# Redesigning a minibinder against the DjlA N-terminal domain, change by change

The target is the co-chaperone DjlA N-terminal domain-containing protein from Alteromonadales.

Target sequence: MILARLRRLLSSEQDSGIKQSEVDARLACAALLLEVSRSDGSQSPEEKAAIWHLLEEGFSLSERELRLLFDQALEVSEEASDLFAFTSVAKKNLSQAQKIALIQGLWRVAYADGDLDPQEEGVIRKVADLLYVSHGDYIQAKLAAQPAQ

Starting binder, the first current lead: QSIIEELEDLLDDILDDIDEQEDDGGRSLSYRLLKRLAEIIEKAIEALEEEEDEEEIIEEMEEFIEFLALNSGLRPFLIRLLDIAEAIEERRNQ

The predicted pose of the binder on its target:
Amino acid sequence: MILARLRRLLSSEQDSGIKQSEVDARLACAALLLEVSRSDGSQSPEEKAAIWHLLEEGFSLSERELRLLFDQALEVSEEASDLFAFTSVAKKNLSQAQKIALIQGLWRVAYADGDLDPQEEGVIRKVADLLYVSHGDYIQAKLAAQPAQ
Amino acid sequence: QSIIEELEDLLDDILDDIDEQEDDGGRSLSYRLLKRLAEIIEKAIEALEEEEDEEEIIEEMEEFIEFLALNSGLRPFLIRLLDIAEAIEERRNQ
Repeated sequence: MILARLRRLLSSEQDSGIKQSEVDARLACAALLLEVSRSDGSQSPEEKAAIWHLLEEGFSLSERELRLLFDQALEVSEEASDLFAFTSVAKKNLSQAQKIALIQGLWRVAYADGDLDPQEEGVIRKVADLLYVSHGDYIQAKLAAQPAQ
Repeated sequence: QSIIEELEDLLDDILDDIDEQEDDGGRSLSYRLLKRLAEIIEKAIEALEEEEDEEEIIEEMEEFIEFLALNSGLRPFLIRLLDIAEAIEERRNQ
């Protein structure tokens, strides 16, 4: 029974009409969000909750698909920092609007526990540079992500 | 071919892919997941050699296939692992 379900699952991913570039982009975005939360050596529950909600807001995924995405991104992120690999996939597969939304999401994760760490800020700046996000869009994304003022 | 030999062949192919990615100086998002998949297959081989409960071996394979199902770069390997899990299940039911 479970094996037959998995056979159908693997077949339906090829027939779903969801492009592999969209799957890769989802994973890259999730991994980048987790890299910001790791940059000071810890990941708080508040940061993980923020990442979960950002993925939920940004993608049309079922709760099960979202759980699988989040868990896969945790695995990819925890072994070693590979910011260039993740940003390369995001650069290839995201629209400019999606890249700006990603930068805003990175800032929301950085603000999630109330303390902005210079290490987190440096990571976000590097990602924005690698994605060719303009200075103006970078500043707007930062301002948009700040907690309610 | 025996089930263990099929797992060993799959493991060899996965390890070759890992080595190619390391030699090229670049690493895909799937690289880290490939290393995890290799570990699960090594564990399955050891468990089969020690005659551990095949139901638990199948359950771990199923869990990991579902975990990785969204990664299209791994799908050919996942299909082969699923084939092997089905062969183990068929053997158990005889």

All structures here are computed, and every verdict on binding comes from a model's score for the predicted interface, not from a lab measurement.

## R32V + L33R + E62Y

In the starting binder, R32 forms a salt bridge with the target's D82, and its side chain hydrogen-bonds to the backbone of V76 and A80. Binder L33 sits against the target's V76, while binder E62 lies along I2, L3 and L6 of the target. This round replaces all three.

The trio is predicted to impair binding, so the starting design remains the current lead. The new complex isn't modelled confidently enough to read its contacts. One plausible contributor is L33R, which swaps an oily side chain for a charged one beside V76, but the three changes can't be separated.

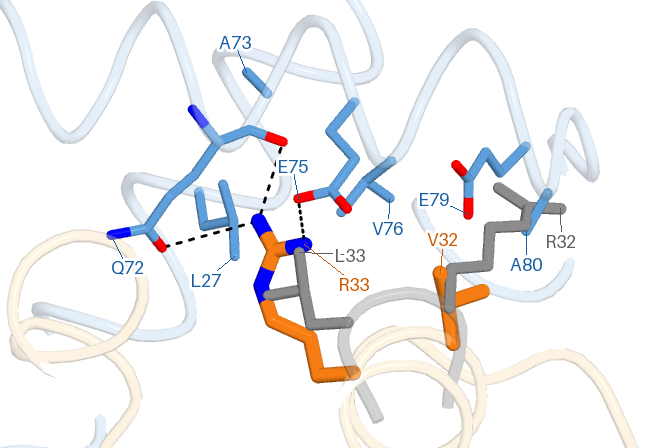
Close-up of R32V and L33R, with old side chains in gray, new ones in orange and the target's L27, Q72, A73, E75, V76, E79 and A80 in blue. Throughout, dashed lines are the polar contacts of just the one model drawn; some don't hold up in repeat predictions, and the text doesn't count them.

## L29D

Binder L29, on helix 2, nestles among the target's L27, A28, F86 and V89. Here it becomes an aspartate, on its own.

L29D is inferior by the score, and the lead stays put. No reliable new contacts can be read, but the likely problem is simple: a negative charge replaces an oily side chain in a largely hydrophobic patch.

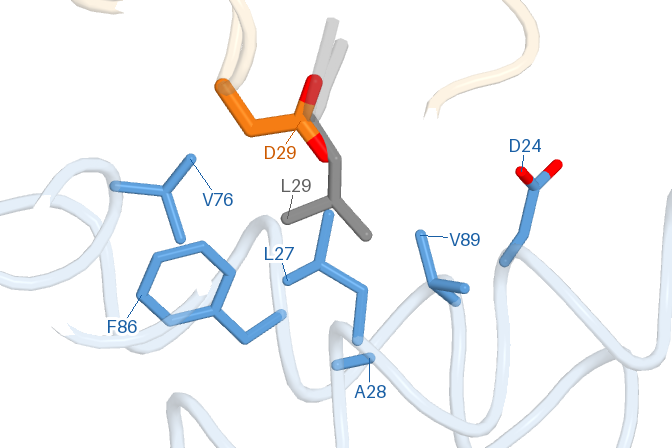
Close-up of L29D with the target's D24, L27, A28, V76, F86 and V89.

## L70M + D83Q + E86Y

Binder L70, in a loop, only grazes the target's E13, V23, E65 and L68. On helix 4, binder D83 and E86 both form salt bridges with the target's R7, and E86 also touches L3.

Together these changes are predicted to be damaging, and none is kept. The model gives no dependable placement for the new side chains. D83Q and E86Y both remove a negative charge that faces R7, which probably hurts, though the round can't say how much each one matters.

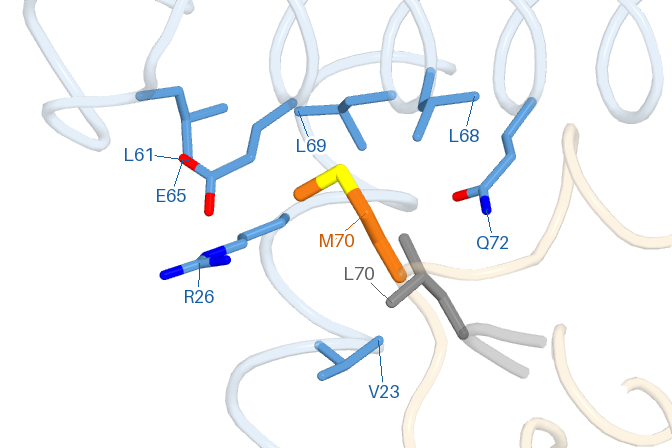
Close-up of L70M with the target's V23, R26, L61, E65, L68, L69 and Q72.

## A69L

Binder A69, near the end of helix 3, is a small residue resting on the target's L9. This single change makes it a leucine.

A69L is predicted to be tolerated, with binding about level with the lead, so A69 stays. The new pose is too uncertain to show what the leucine touches, and the contacts don't explain the tie.

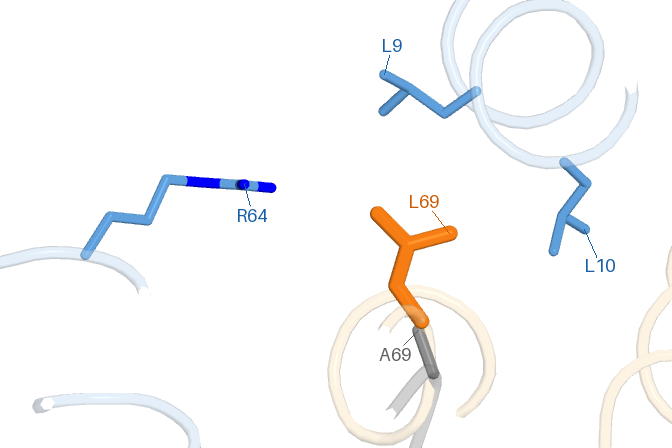
Close-up of A69L with the target's L9, L10 and R64.

## L29R + F67I + R75Q

Position 29 changes again, this time to arginine. Alongside it, binder F67 gives up a phenylalanine that lies against the target's D71, Q72 and E75; its backbone also hydrogen-bonds to Q72. Binder R75 touches the target's E13 and Q14.

Predicted binding is weaker, and the lead is unchanged. The new contacts can't be read with confidence. As with L29D, a charge lands in the patch around the target's L27 and F86, a likely handicap, although F67I and R75Q may share the blame.

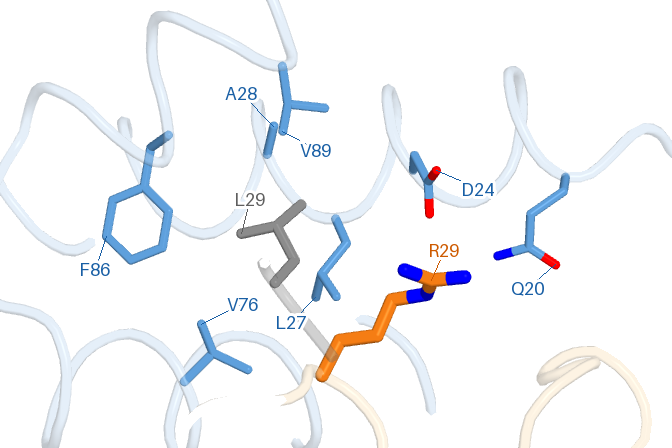
Close-up of L29R with the target's Q20, D24, L27, A28, V76, F86 and V89.

## A69Y

Back to binder A69 and its lone contact with the target's L9. This round puts a tyrosine there and changes nothing else.

A69Y is superior by the score and becomes the current lead. The new Y69 reaches L9, E13 and L68 on the target and hydrogen-bonds to R64. The gain probably comes from the larger side chain, which covers more of the target and adds a polar contact.

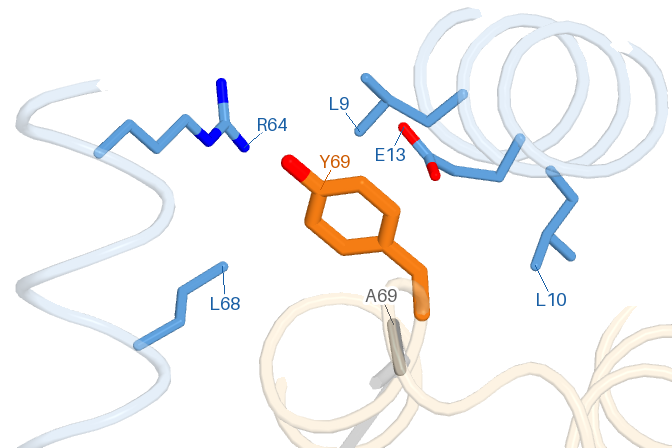
Close-up of A69Y with the target's L9, L10, E13, R64 and L68.

## E62L + Y69W + L70Y

In the new lead, binder E62 still lies along the target's I2, L3 and L6, and Y69 has the contacts just described. Binder L70 now rests on E13, E65 and L68. All three change at once.

This combination is predicted to impair binding badly, so the lead keeps E62, Y69 and L70. No trustworthy set of new contacts comes out of the model. Y69W may forfeit the hydrogen bond to R64, but nothing here isolates it from the other two.

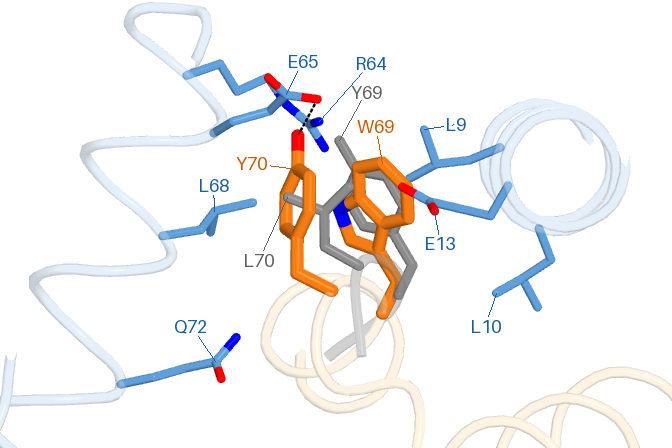
Close-up of Y69W and L70Y with the target's L9, L10, E13, R64, E65, L68 and Q72.

## R32L + K35R + L70Y

Binder R32 again holds a salt bridge with the target's D82, hydrogen-bonds to the backbone of V76, and touches V76 and F86. Binder K35 has no steady partner. L70Y returns in new company.

Predicted binding is much stronger, and all three changes join the current lead. L32 now rests on the target's E79, A80, A85 and F86; R35 forms a salt bridge with E79; and Y70 covers K19 and V23. The whole pose shifts too: binder R27 gains a backbone-to-backbone hydrogen bond with A85, while F67 loses its backbone hydrogen bond to Q72. The new charge pairing at R35 likely helps, but credit can't be divided among the three.

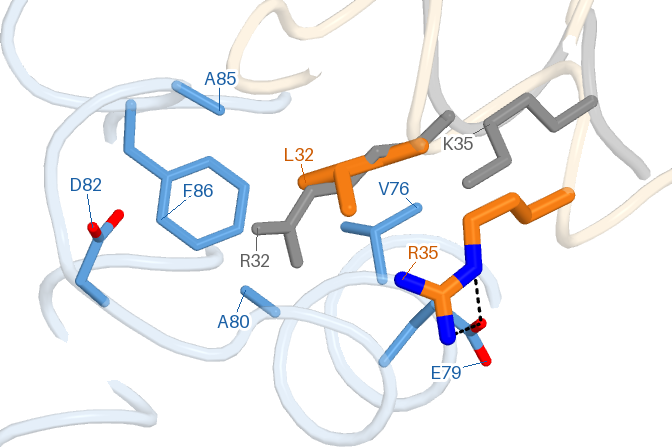
Close-up of R32L and K35R with the target's V76, E79, A80, D82, A85 and F86.

## E39K

Binder E39, on helix 2, sits close to the target's E79, negative beside negative. This change reverses its charge.

The score barely moves, so E39K is tolerated but not adopted. K39 does form a salt bridge with E79, and binder R75 picks up another with D15. On paper that looks helpful, and the contacts don't explain why it brings no predicted gain.

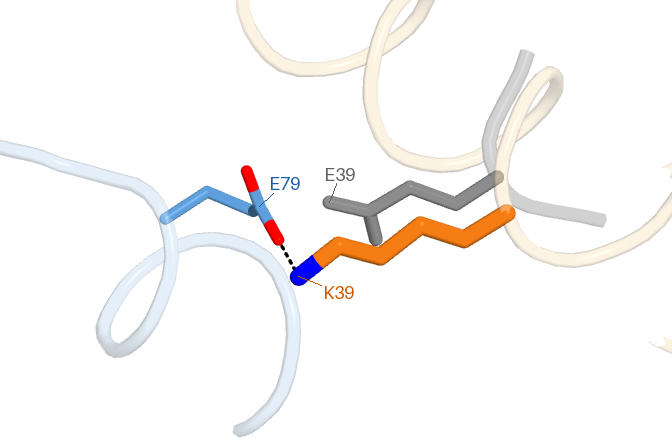
Close-up of E39K with the target's E79.

## L29I + F64Y + Y69F

Binder L29 touches the target's D24, L27 and V89 in this lead. Binder F64 makes only glancing contact with Q72, and Y69 rests on L9 and L10.

The set is predicted to be severely damaging, and the lead stands. I29 still finds hydrophobic neighbors (L27, A28, V76 and F86), and F69 touches L9, R64 and L68. Elsewhere, binder R27 loses its salt bridge with D82 and its contacts with F84 and A85. Those losses may account for part of the drop, but no single change can be held responsible.

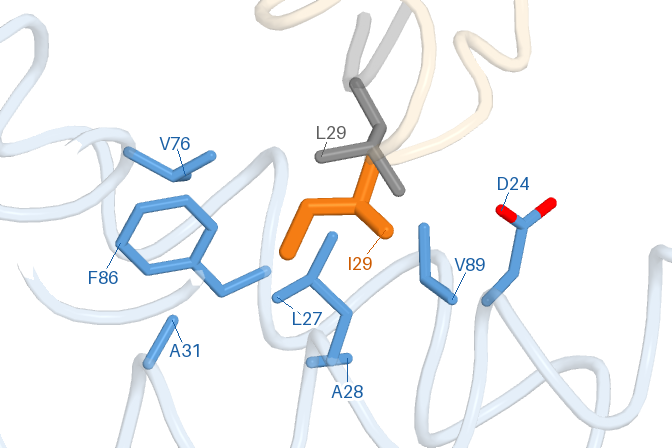
Close-up of L29I with the target's D24, L27, A28, A31, V76, F86 and V89.

## R36V + E63D + L68N

Binder R36 forms a salt bridge with the target's E75. On helix 3, binder E63 touches L68 but sits near the like-charged D71, and binder L68 has no steady contact.

Together they are predicted to improve binding, and all three enter the current lead. V36 rests on the target's E75 and V76, D63 forms salt bridges with R64 and R67, and N68 hydrogen-bonds to Q72. Binder L32 and L33 also touch V76. The new charge pairs and hydrogen bond plausibly outweigh the lost R36 salt bridge, though the round doesn't rank the changes.

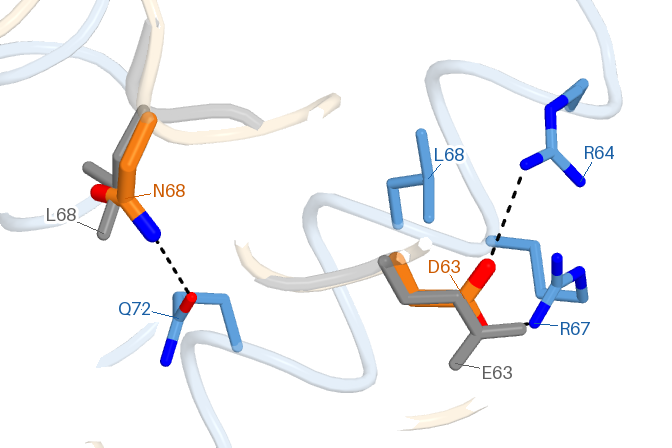
Close-up of E63D and L68N with the target's R64, R67, L68 and Q72.

## F67N + D83E + A85M

Binder F67 now sits among the target's V23, L27, L68, L69 and Q72. Binder D83 holds its salt bridge with R7, and binder A85 just brushes L3.

By the score this is far inferior, and the lead is retained. N67 keeps only L68 and Q72, with a side-chain hydrogen bond to the backbone of L68. E83 makes only slight contact with R7, while M85 gains a firmer hold on L3. Trading a large aromatic for a small polar residue in an oily pocket is the likeliest weakness, but D83E could contribute.

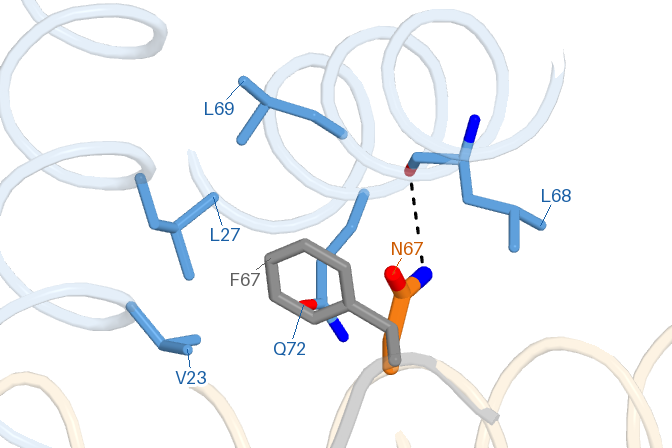
Close-up of F67N with the target's V23, L27, L68, L69 and Q72.

## D63Y + F67L + Y69W

Binder D63 has its salt bridges with the target's R64 and R67, F67 fills the same pocket as before, and Y69 rests on L9 and L10.

Predicted binding is far weaker, so none of these changes is carried forward. Y63 finds no steady partner, L67 keeps only L68 and Q72, and W69 touches L9 and S16. Losing the negative charge opposite two arginines probably costs something, as does the smaller side chain at 67; their shares are unknown.

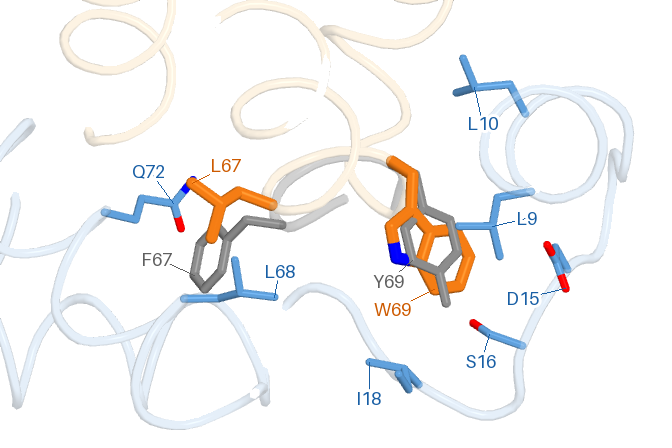
Close-up of F67L and Y69W with the target's L9, L10, D15, S16, I18, L68 and Q72.

## R35F + R75F + L82Y

Binder R35 pairs with the target's E79. On helix 4, the side chain of binder R75 hydrogen-bonds to the backbone of L10, and binder L82 lies among L3, L6, R7 and L10.

The three are predicted to be very damaging together, and the lead holds. The new arrangement can't be read reliably. R35F removes the positive charge that faces E79, a reasonable partial explanation, with the other two changes unresolved.

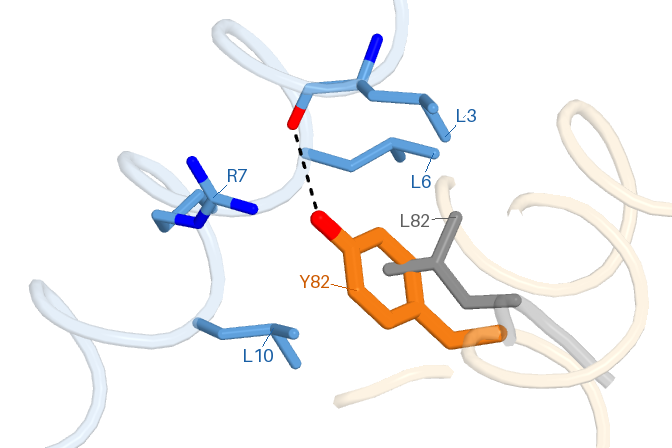
Close-up of L82Y with the target's L3, L6, R7 and L10.

## Y69M

Binder Y69 touches the target's L9 and L10. Here it alone becomes methionine.

The result is a tie by the score, and Y69 is kept. M69 still rests on L9 but no longer on L10. Methionine is also large and mostly hydrophobic, which may be enough at this spot.

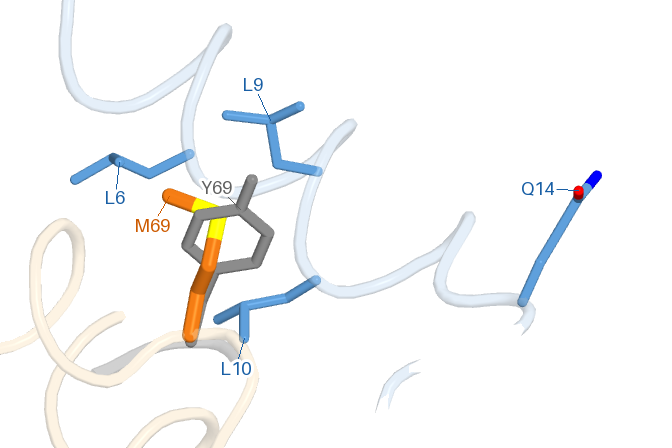
Close-up of Y69M with the target's L6, L9, L10 and Q14.

## Y70H

Binder Y70 hydrogen-bonds to the target's K19 and rests on K19 and V23. This change makes it a histidine.

Y70H is tolerated, with no real shift in predicted binding, and the lead keeps Y70. H70 loses the hydrogen bond but touches K19, Q20 and V23, so the similar contact surface may offset the loss.

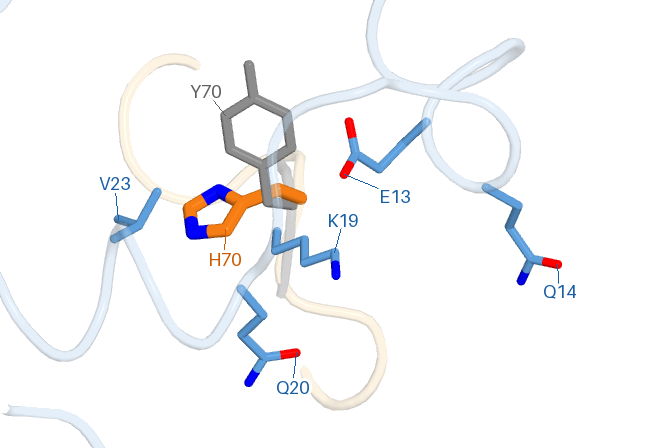
Close-up of Y70H with the target's E13, Q14, K19, Q20 and V23.

## The overall best

The best design is the lead set by R36V + E63D + L68N. It also carries A69Y and R32L + K35R + L70Y, and its predicted binding is far stronger than the starting design's.

Final binder: QSIIEELEDLLDDILDDIDEQEDDGGRSLSYLLLRVLAEIIEKAIEALEEEEDEEEIIEEMEDFIEFNYYNSGLRPFLIRLLDIAEAIEERRNQ

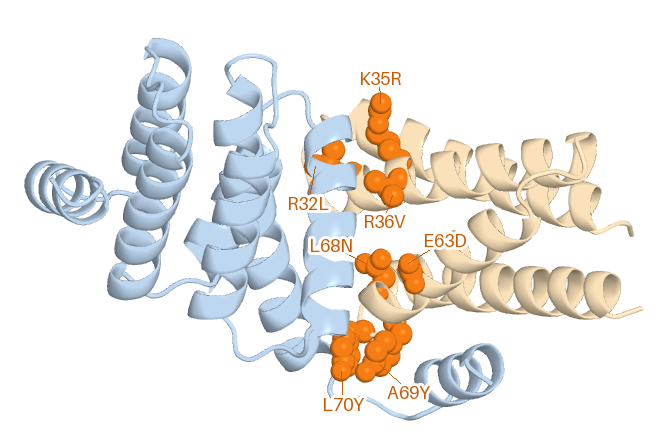
The whole final complex, with the target in pale blue, the binder in pale orange and the side chains that differ from the start as orange spheres.

## What this target wants from a binder

The predictions favor an oily face on binder helix 2. L29 belongs against the target's L27, F86 and V89, and a charge there is best avoided: L29D fails alone, and L29R fails in company. L32 and L33 extend that face over V76. At 32, leucine appears in a much better combination and valine in a worse one, so the neighboring changes matter.

Position 67 favors a large aromatic. Isoleucine, asparagine and leucine all appear in losing sets, though never alone. Position 69 favors bulk over alanine's small size, but not uniquely tyrosine: methionine matches it, while leucine only ties with alanine. Tryptophan appears there only in losing sets. At 70, tyrosine and histidine score alike, and tyrosine's value depends on what accompanies it.

Charge should be matched to the target's surface. Acidic D63 faces R64 and R67, E66 faces R5 and R64, and D83 and E86 face R7; basic R35 faces E79. Removing such charges coincides with losses at 63, 83, 86 and 35, always within combinations. Still, a new salt bridge is no guarantee, as E39K shows, and R36V gives one up within a winning set.

So the predictions favor keeping the oily contacts, placing acids opposite the arginines, and testing changes singly where combinations leave the cause open.